Side-chain replacements in a minibinder against an actinomycete heme-binding protein

The target was a heme-binding protein from Actinomycetes.

Target sequence: MTEQLSYRVVAQLSGAEVRDYPEHLLVSTFDSGSMPDSGNQAFRRLAGYIFGSNLEGKQIAMTAPVLQKPVPGGYETSFVMPGEMKLEAMPGTADATLSKHRASGGLFAAVTFSGLGNDELFERKAKALLSVLGNSGYEAAGGPVYARYNGPWTPFFMRRNEVLVPVKRVVAP

Starting minibinder sequence: MKTAEELIEEALELLYEILKKKGEPDPEKMVSALKRAYEKSKDPKRFMYLFYDGIIFIPLSKEEFEKLDKVLEEIEKAQ

Here is the predicted structure of the unmutated complex.
């Protein structure tokens, strides 16, 4: 069973929830192009890293989700490290295009959906999520991140896909 | 001088044998899903994307990953 990035649900919204994510570790890479084009090379390099193509030759257990964040010109793709791993224990990258970093976590609005997980579906879900935030007591604090939990042999109706949007509380004094 | 299609078949056969040796409960399901996706698209780049996306959730050894990666690299070069 694949470890999943943990979180606490702190609020429910219409069709979405607000989660508090702990600090976690990522290995990330940028690739230009569409989500499939960028993902091909990103997954190859990230897979190499976790299967031992790193400076220490260390195999790292795969976790879920795989994260893809739209950025100018392409996507930043990230794998989440096992929750027990410390930054100083992350193997060194042999590939200079990979970066290791600590994600601070915090509050995210999340919507979960099934389906093939293409660009258009993710973009539509992101827009809907941002619309839900408008009267929720939360506001977006950054751009969307797309989360994928399953590989291609999982039937499309059983897949777990998510859009995550970092948020902050909008509170009256 | 292998074609992309011949290499795709090699990748699928290799994946099947690896999954079978590792005791995966239904190796034909994974392989068939990838094969059907390629038959529908006829796009080797799309095949490679789905292949990597699939295998990252399998606890492969470094050697097993490297064997698969080598065939996938040959598919990319054959285009």
């Amino acid at each position: 069973m694949t470890e999943q990035l943990s979180y606490r649900v702190v609020a429910q919204l219409s069709g979405a929830e607000v989660r508090d994510y702990p600090e976690h570790l990522l290995v990330s890479t940028f690739d230009s192009g569409s989500m499939p084009d960028s993902g091909n090379q990103a997954f190859r390099r990230l897979a190499g890293y976790i299967f031992g193509s790193n400076l220490e030759g260390k195999q790292i257990a795969m976790t879920a989700p795989v994260l893809q964040k739209p950025v100018p010109g392409g996507y930043e793709t990230s794998f989440v490290m096992p929750g027990e791993m410390k930054l100083e224990a992350m193997p060194g990258t042999a590939d200079a295009t990979l970066s290791k970093h600590r994600a601070s976590g915090g509050l995210f609005a999340a919507v979960t959906f099934s389906g093939l997980g293409n660009d258009e579906l993710f973009e539509r879900k992101a827009k809907a999520l941002l619309s839900v935030l408008g009267n929720s007591g939360y506001e977006a604090a950054g751009g969307p991140v797309y989360a994928r939990y399953n590989g291609p042999w999982t039937p499309f109706f059983m897949r777990r896909n998510e859009v995550l949007v970092p948020v902050k509380r909008v509170v009256a004094p | 001088m292998k074609t992309a299609e011949e290499l795709i078949e090699e990748a699928l056969e290799l994946l099947y044998e690896i999954l079978k040796k590792k005791g995966e409960p239904d190796p034909e399901k994974m392989v068939s899903a990838l094969k059907r996706a390629y038959e529908k698209s006829k796009d080797p780049k799309r095949f490679m994307y789905l292949f990597y996306d699939g295998i990252i959730f399998i606890p492969l050894s470094k050697e097993e990953f490297e064997k698969l990666d080598k065939v996938l690299e040959e598919i990319e070069k054959a285009q």

All structures and changes in binding were predicted by computation, and none was confirmed by measurement.

The first replacement in the binder was Y52F, and predicted binding worsened. Y52 had rested against target R44 and hydrogen-bonded to it. Phenylalanine touched target F43 and R44 but could not form that bond, and binder I56 lost contact with target A47. The missing hydroxyl was a plausible cause. The starting design remained the template, the design on which further variants were built.

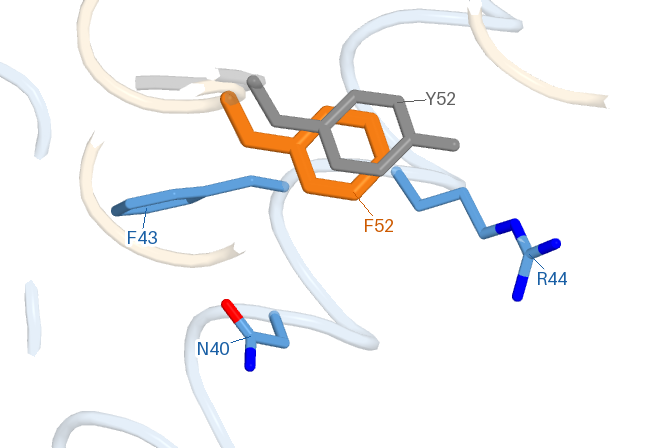
Y52F is shown near target N40, F43 and R44, with the old side chain in gray, the new one in orange and target residues in blue. In every panel, a dashed line is a polar contact in that particular model; the text goes by what most predictions agree on, which may be fewer bonds.

L60Y amounted to a large predicted setback and was discarded. Binder L60, in a loop, had lain against target F51 and made a backbone hydrogen bond to target Q59. The variant could not be placed reliably on the target, so no new contacts were available to explain the result.

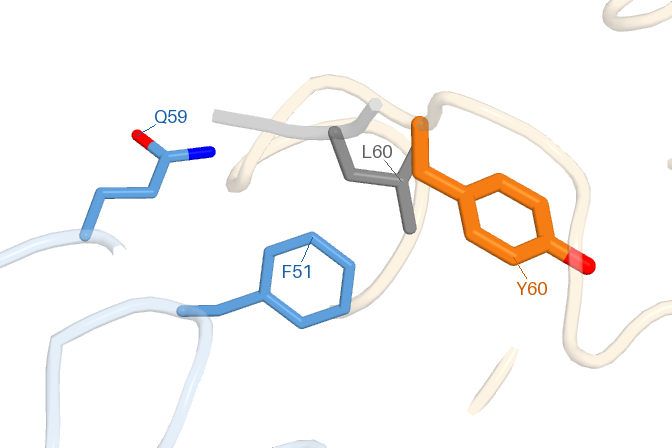
L60Y is shown with target F51 and Q59.

The modelled interaction of the Y49F and L50D variant gained strength over the template. In helix 3, F49 gave up the tyrosine's hydrogen bond to target R148, but lay against target G39, F43 and R148 and made a backbone hydrogen bond to target N40. D50 only grazed target P152, against which the leucine had packed, while binder K45 gained a salt bridge to target D37. The new polar contacts may have outweighed the losses, although neither replacement could be credited alone. Both were carried forward.

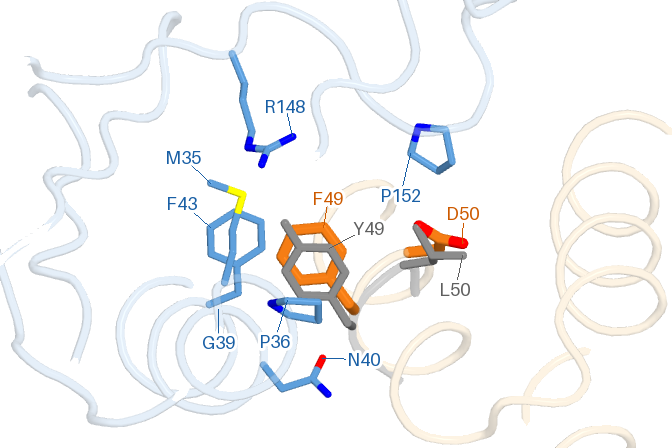
Y49F and L50D are shown with target G39, N40, F43, R148 and P152.

Against the template, K45D with Y52H was predicted to give a poorer binder. In helix 3, K45 had formed a salt bridge with target D37 and a backbone hydrogen bond to target N40, whereas D45 put a negative charge beside that same aspartate. H52 kept the tyrosine's contacts with target F43 and R44 and added a hydrogen bond to target N40. Charge repulsion was a likely contributor, but it was not tested separately. Neither replacement was kept.

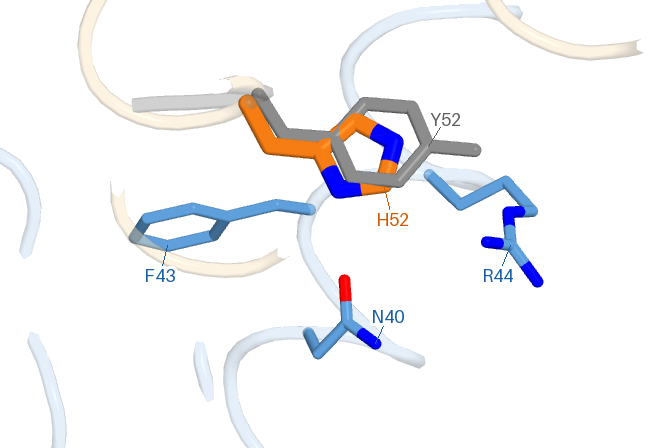
Y52H is shown with target N40, F43 and R44.

L60Y, now made on the updated template, was expected to weaken the complex greatly and was again dropped. Leucine had packed against target F51, but tyrosine only brushed target F51 and Q59. Binder D53 also lost contact with target P152, and binder F57 with target G151. Both L60Y variants suggested that this loop site accommodated leucine better than a bulkier, rigid ring.

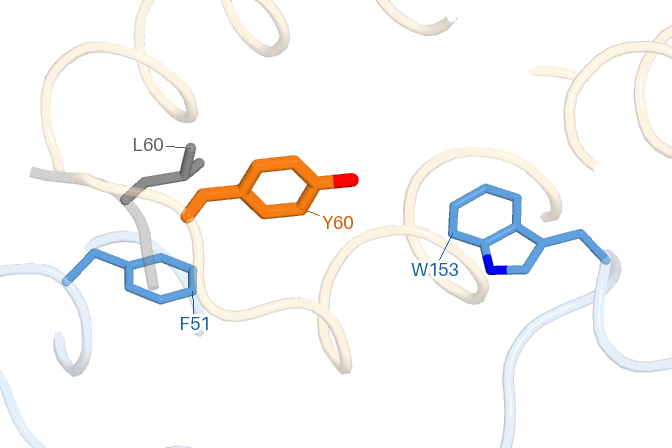
L60Y is shown with target F51 and W153.

Under F57Y, the computed interface became stronger, and the variant became the template. The ring, at the end of helix 3, kept its contacts with target T2, M62 and G151 and added target N150. Binder F49 now packed against target N40 instead of hydrogen-bonding to it, and binder K45 lost its bonds to target D37 and N40. Tyrosine may have suited this partly polar patch better, although no hydrogen bond from it appeared in this model.

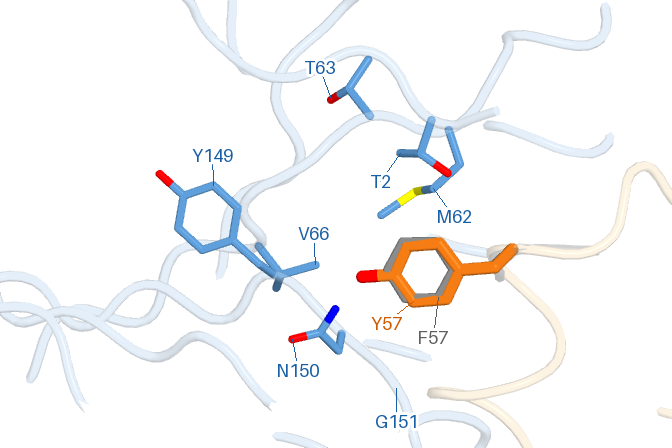
F57Y is shown with target T2, M62, T63, N150 and G151.

The next replacements were D50M and S61T, and predicted binding held about level. Like the residues they replaced, M50 in helix 3 merely skimmed target P152, and T61 in the loop hardly reached target Q59. Hydrogen bonds elsewhere were both gained and lost. The two positions appeared peripheral, and the template was retained.

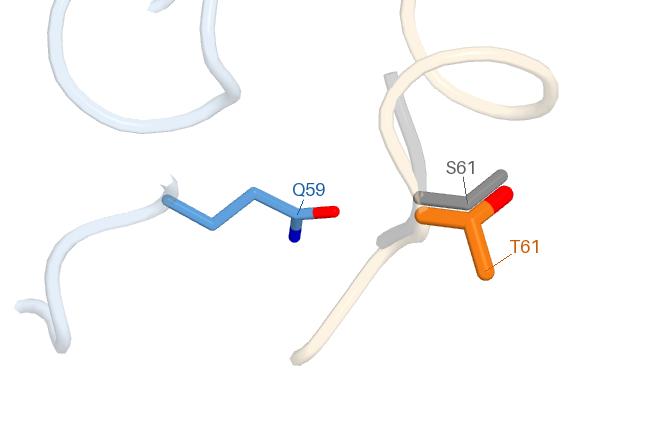
S61T is shown with target Q59.

S61L amounted to a roughly neutral change in the prediction and was not adopted. Serine had made only glancing contact with target Q59, and leucine found no consistent partner. The added hydrophobic bulk presumably had no target surface to cover.

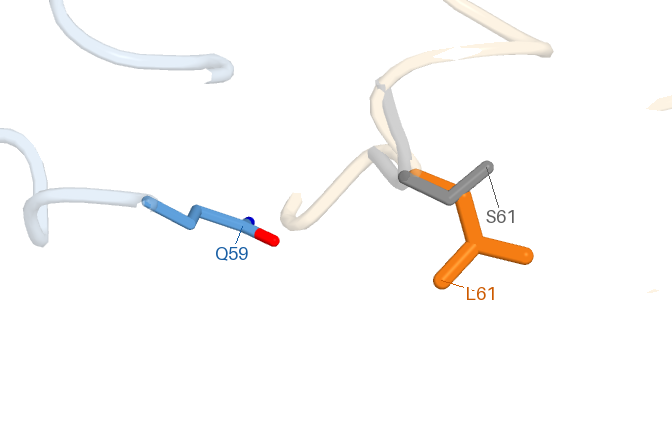
S61L is shown with target Q59.

The D50I and K62L variant kept approximately the predicted strength of the template. I50 settled against target P152, and L62, in helix 4, extended the lysine's contact with target G52 to target F51 and S53. Elsewhere, backbone hydrogen bonds rearranged and binder I56 lost target F43. The gains and losses may have cancelled, or these positions may have mattered little. The template was unchanged.

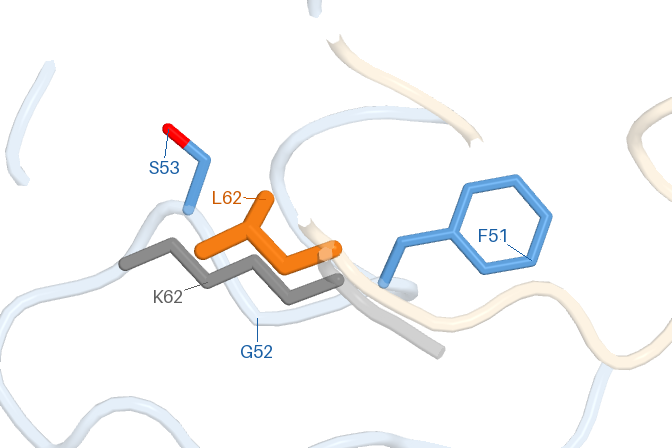
K62L is shown with target F51, G52 and S53.

Relative to the template, F65S with E73R was predicted to yield a far poorer binder, and the pair was discarded. In helix 4, F65 had covered target A47, G48 and F51, and E73 had formed a salt bridge with target R44. No dependable bound arrangement emerged for the variant. Removing the ring and placing a positive charge near the target arginine could each have been harmful, but their effects were not separated.

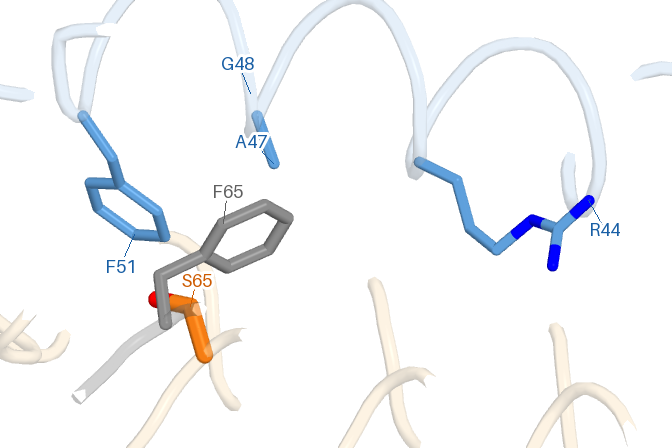
F65S is shown with target R44, A47, G48 and F51.

D53E with I58L was expected to strengthen the complex, and both entered the template. E53, in helix 3, stayed against target F43 and exchanged target P152 for G151. In the loop, L58 packed against target W153, which isoleucine had scarcely reached. Binder M30 gained a backbone hydrogen bond to that tryptophan, and binder K45 recovered its salt bridge with target D37. The longer acid and the differently branched leucine may together have fitted this target loop better.

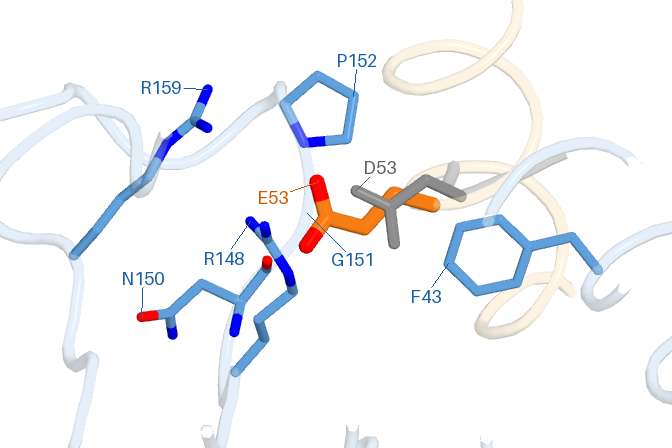
D53E is shown with target F43, R148, G151 and P152.

With K62R and F65V, the modelled interface became weaker, and neither was kept. R62 preserved the contact with target G52 and added a hydrogen bond to its backbone. V65 still touched target F51 but no longer covered target A47 and G48. Valine was probably too small to replace the ring, although a contribution from K62R could not be excluded.

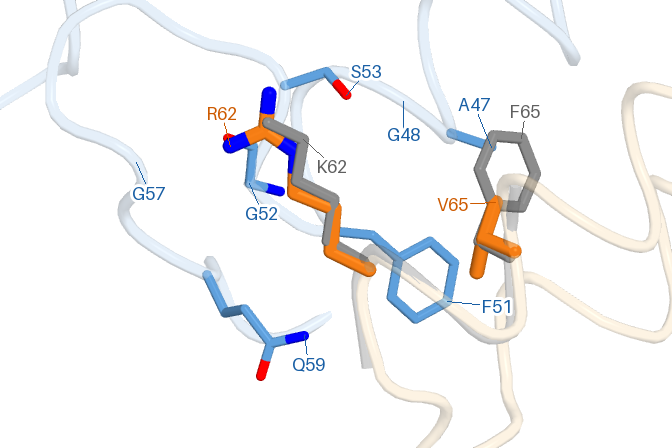
K62R and F65V are shown with target A47, G48, F51 and G52.

F49E and G54W were made together in helix 3, and predicted binding worsened sharply. F49 had contacted target P36, G39, N40, F43 and R148, of which glutamate retained only F43. W54 packed against target P152 and W153, which glycine had hardly touched, but binder L34 lost both of those partners and binder M30 lost its hydrogen bond to target W153. A charge in a largely nonpolar site and crowding by tryptophan were both plausible causes. The pair was rejected.

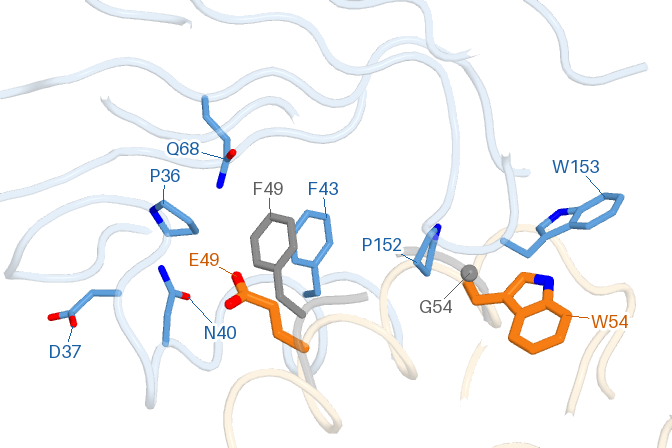
F49E and G54W are shown with target P36, N40, F43, P152 and W153.

I56P with Y57F represented a predicted setback and was not carried forward. P56 kept the isoleucine's contacts with target M62 and F79 but lost target F43. F57 reached target V66, Y149 and N150, yet lacked the hydrogen bond that Y57 made to the backbone of target T63 in this template. Proline may have distorted helix 3, and Y57F undid an earlier predicted gain, so either could have contributed.

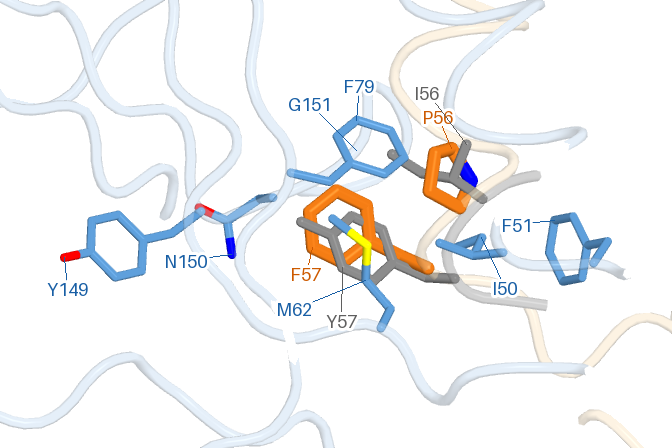
I56P and Y57F are shown with target M62, F79, Y149 and N150.

The computed interaction of the F65D variant lost a great deal of strength against the template, and the replacement was discarded. Aspartate retained target F51 but lost target A47 and G48, while binder M48 and I56 lost target N40 and F43, respectively. This variant isolated position 65 and agreed with those containing serine or valine there. The small target residues probably left a flat, nonpolar surface that a broad ring covered well.

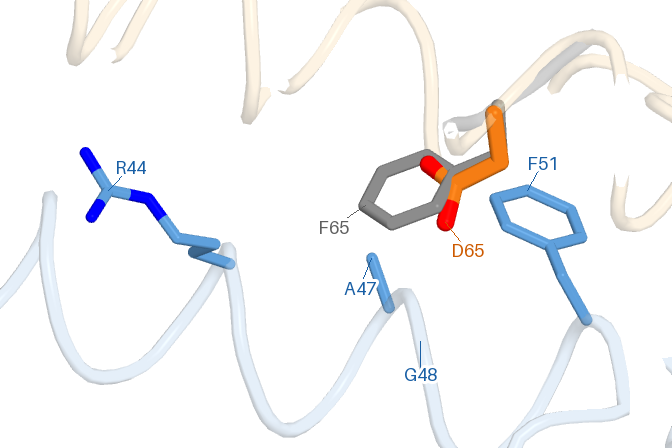
F65D is shown with target R44, A47, G48 and F51.

The best design overall carried Y49F, L50D, D53E, F57Y and I58L. It was predicted to bind far better than the starting design, and its interface was modelled with confidence.

Final sequence: MKTAEELIEEALELLYEILKKKGEPDPEKMVSALKRAYEKSKDPKRFMFDFYEGIIYLPLSKEEFEKLDKVLEEIEKAQ

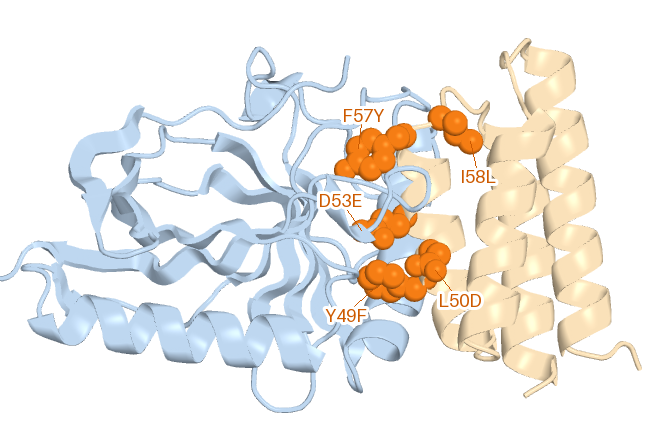
The whole final complex is shown with the target in pale blue, the binder in pale orange and the side chains that differ from the start as orange spheres.

Overall, the predictions favored a binder with well-fitted hydrophobic side chains along helix 3, the following loop and helix 4. The clearest cases were phenylalanine at 65 over target A47, G48 and F51, leucine at 60 against target F51, and tyrosine rather than phenylalanine at both 52 and 57, beside target R44 and M62, respectively. Paired replacements gave less direct support to F49, E53 and I56 around target F43, L58 against target W153, and complementary charges, with K45 facing target D37 and E73 facing target R44. Binder D69 and E76 also paired with that arginine, and binder M30 and L34 lay against target W153, but these were never varied.

Binder positions 50, 61 and 62 tolerated added hydrophobic bulk without predicted benefit. The predictions disfavored tyrosine at 60 and small or charged residues at 65 and, on the evidence of pairs alone, reversed charges at 45 or 73, an acid at 49, tryptophan at 54 and proline at 56.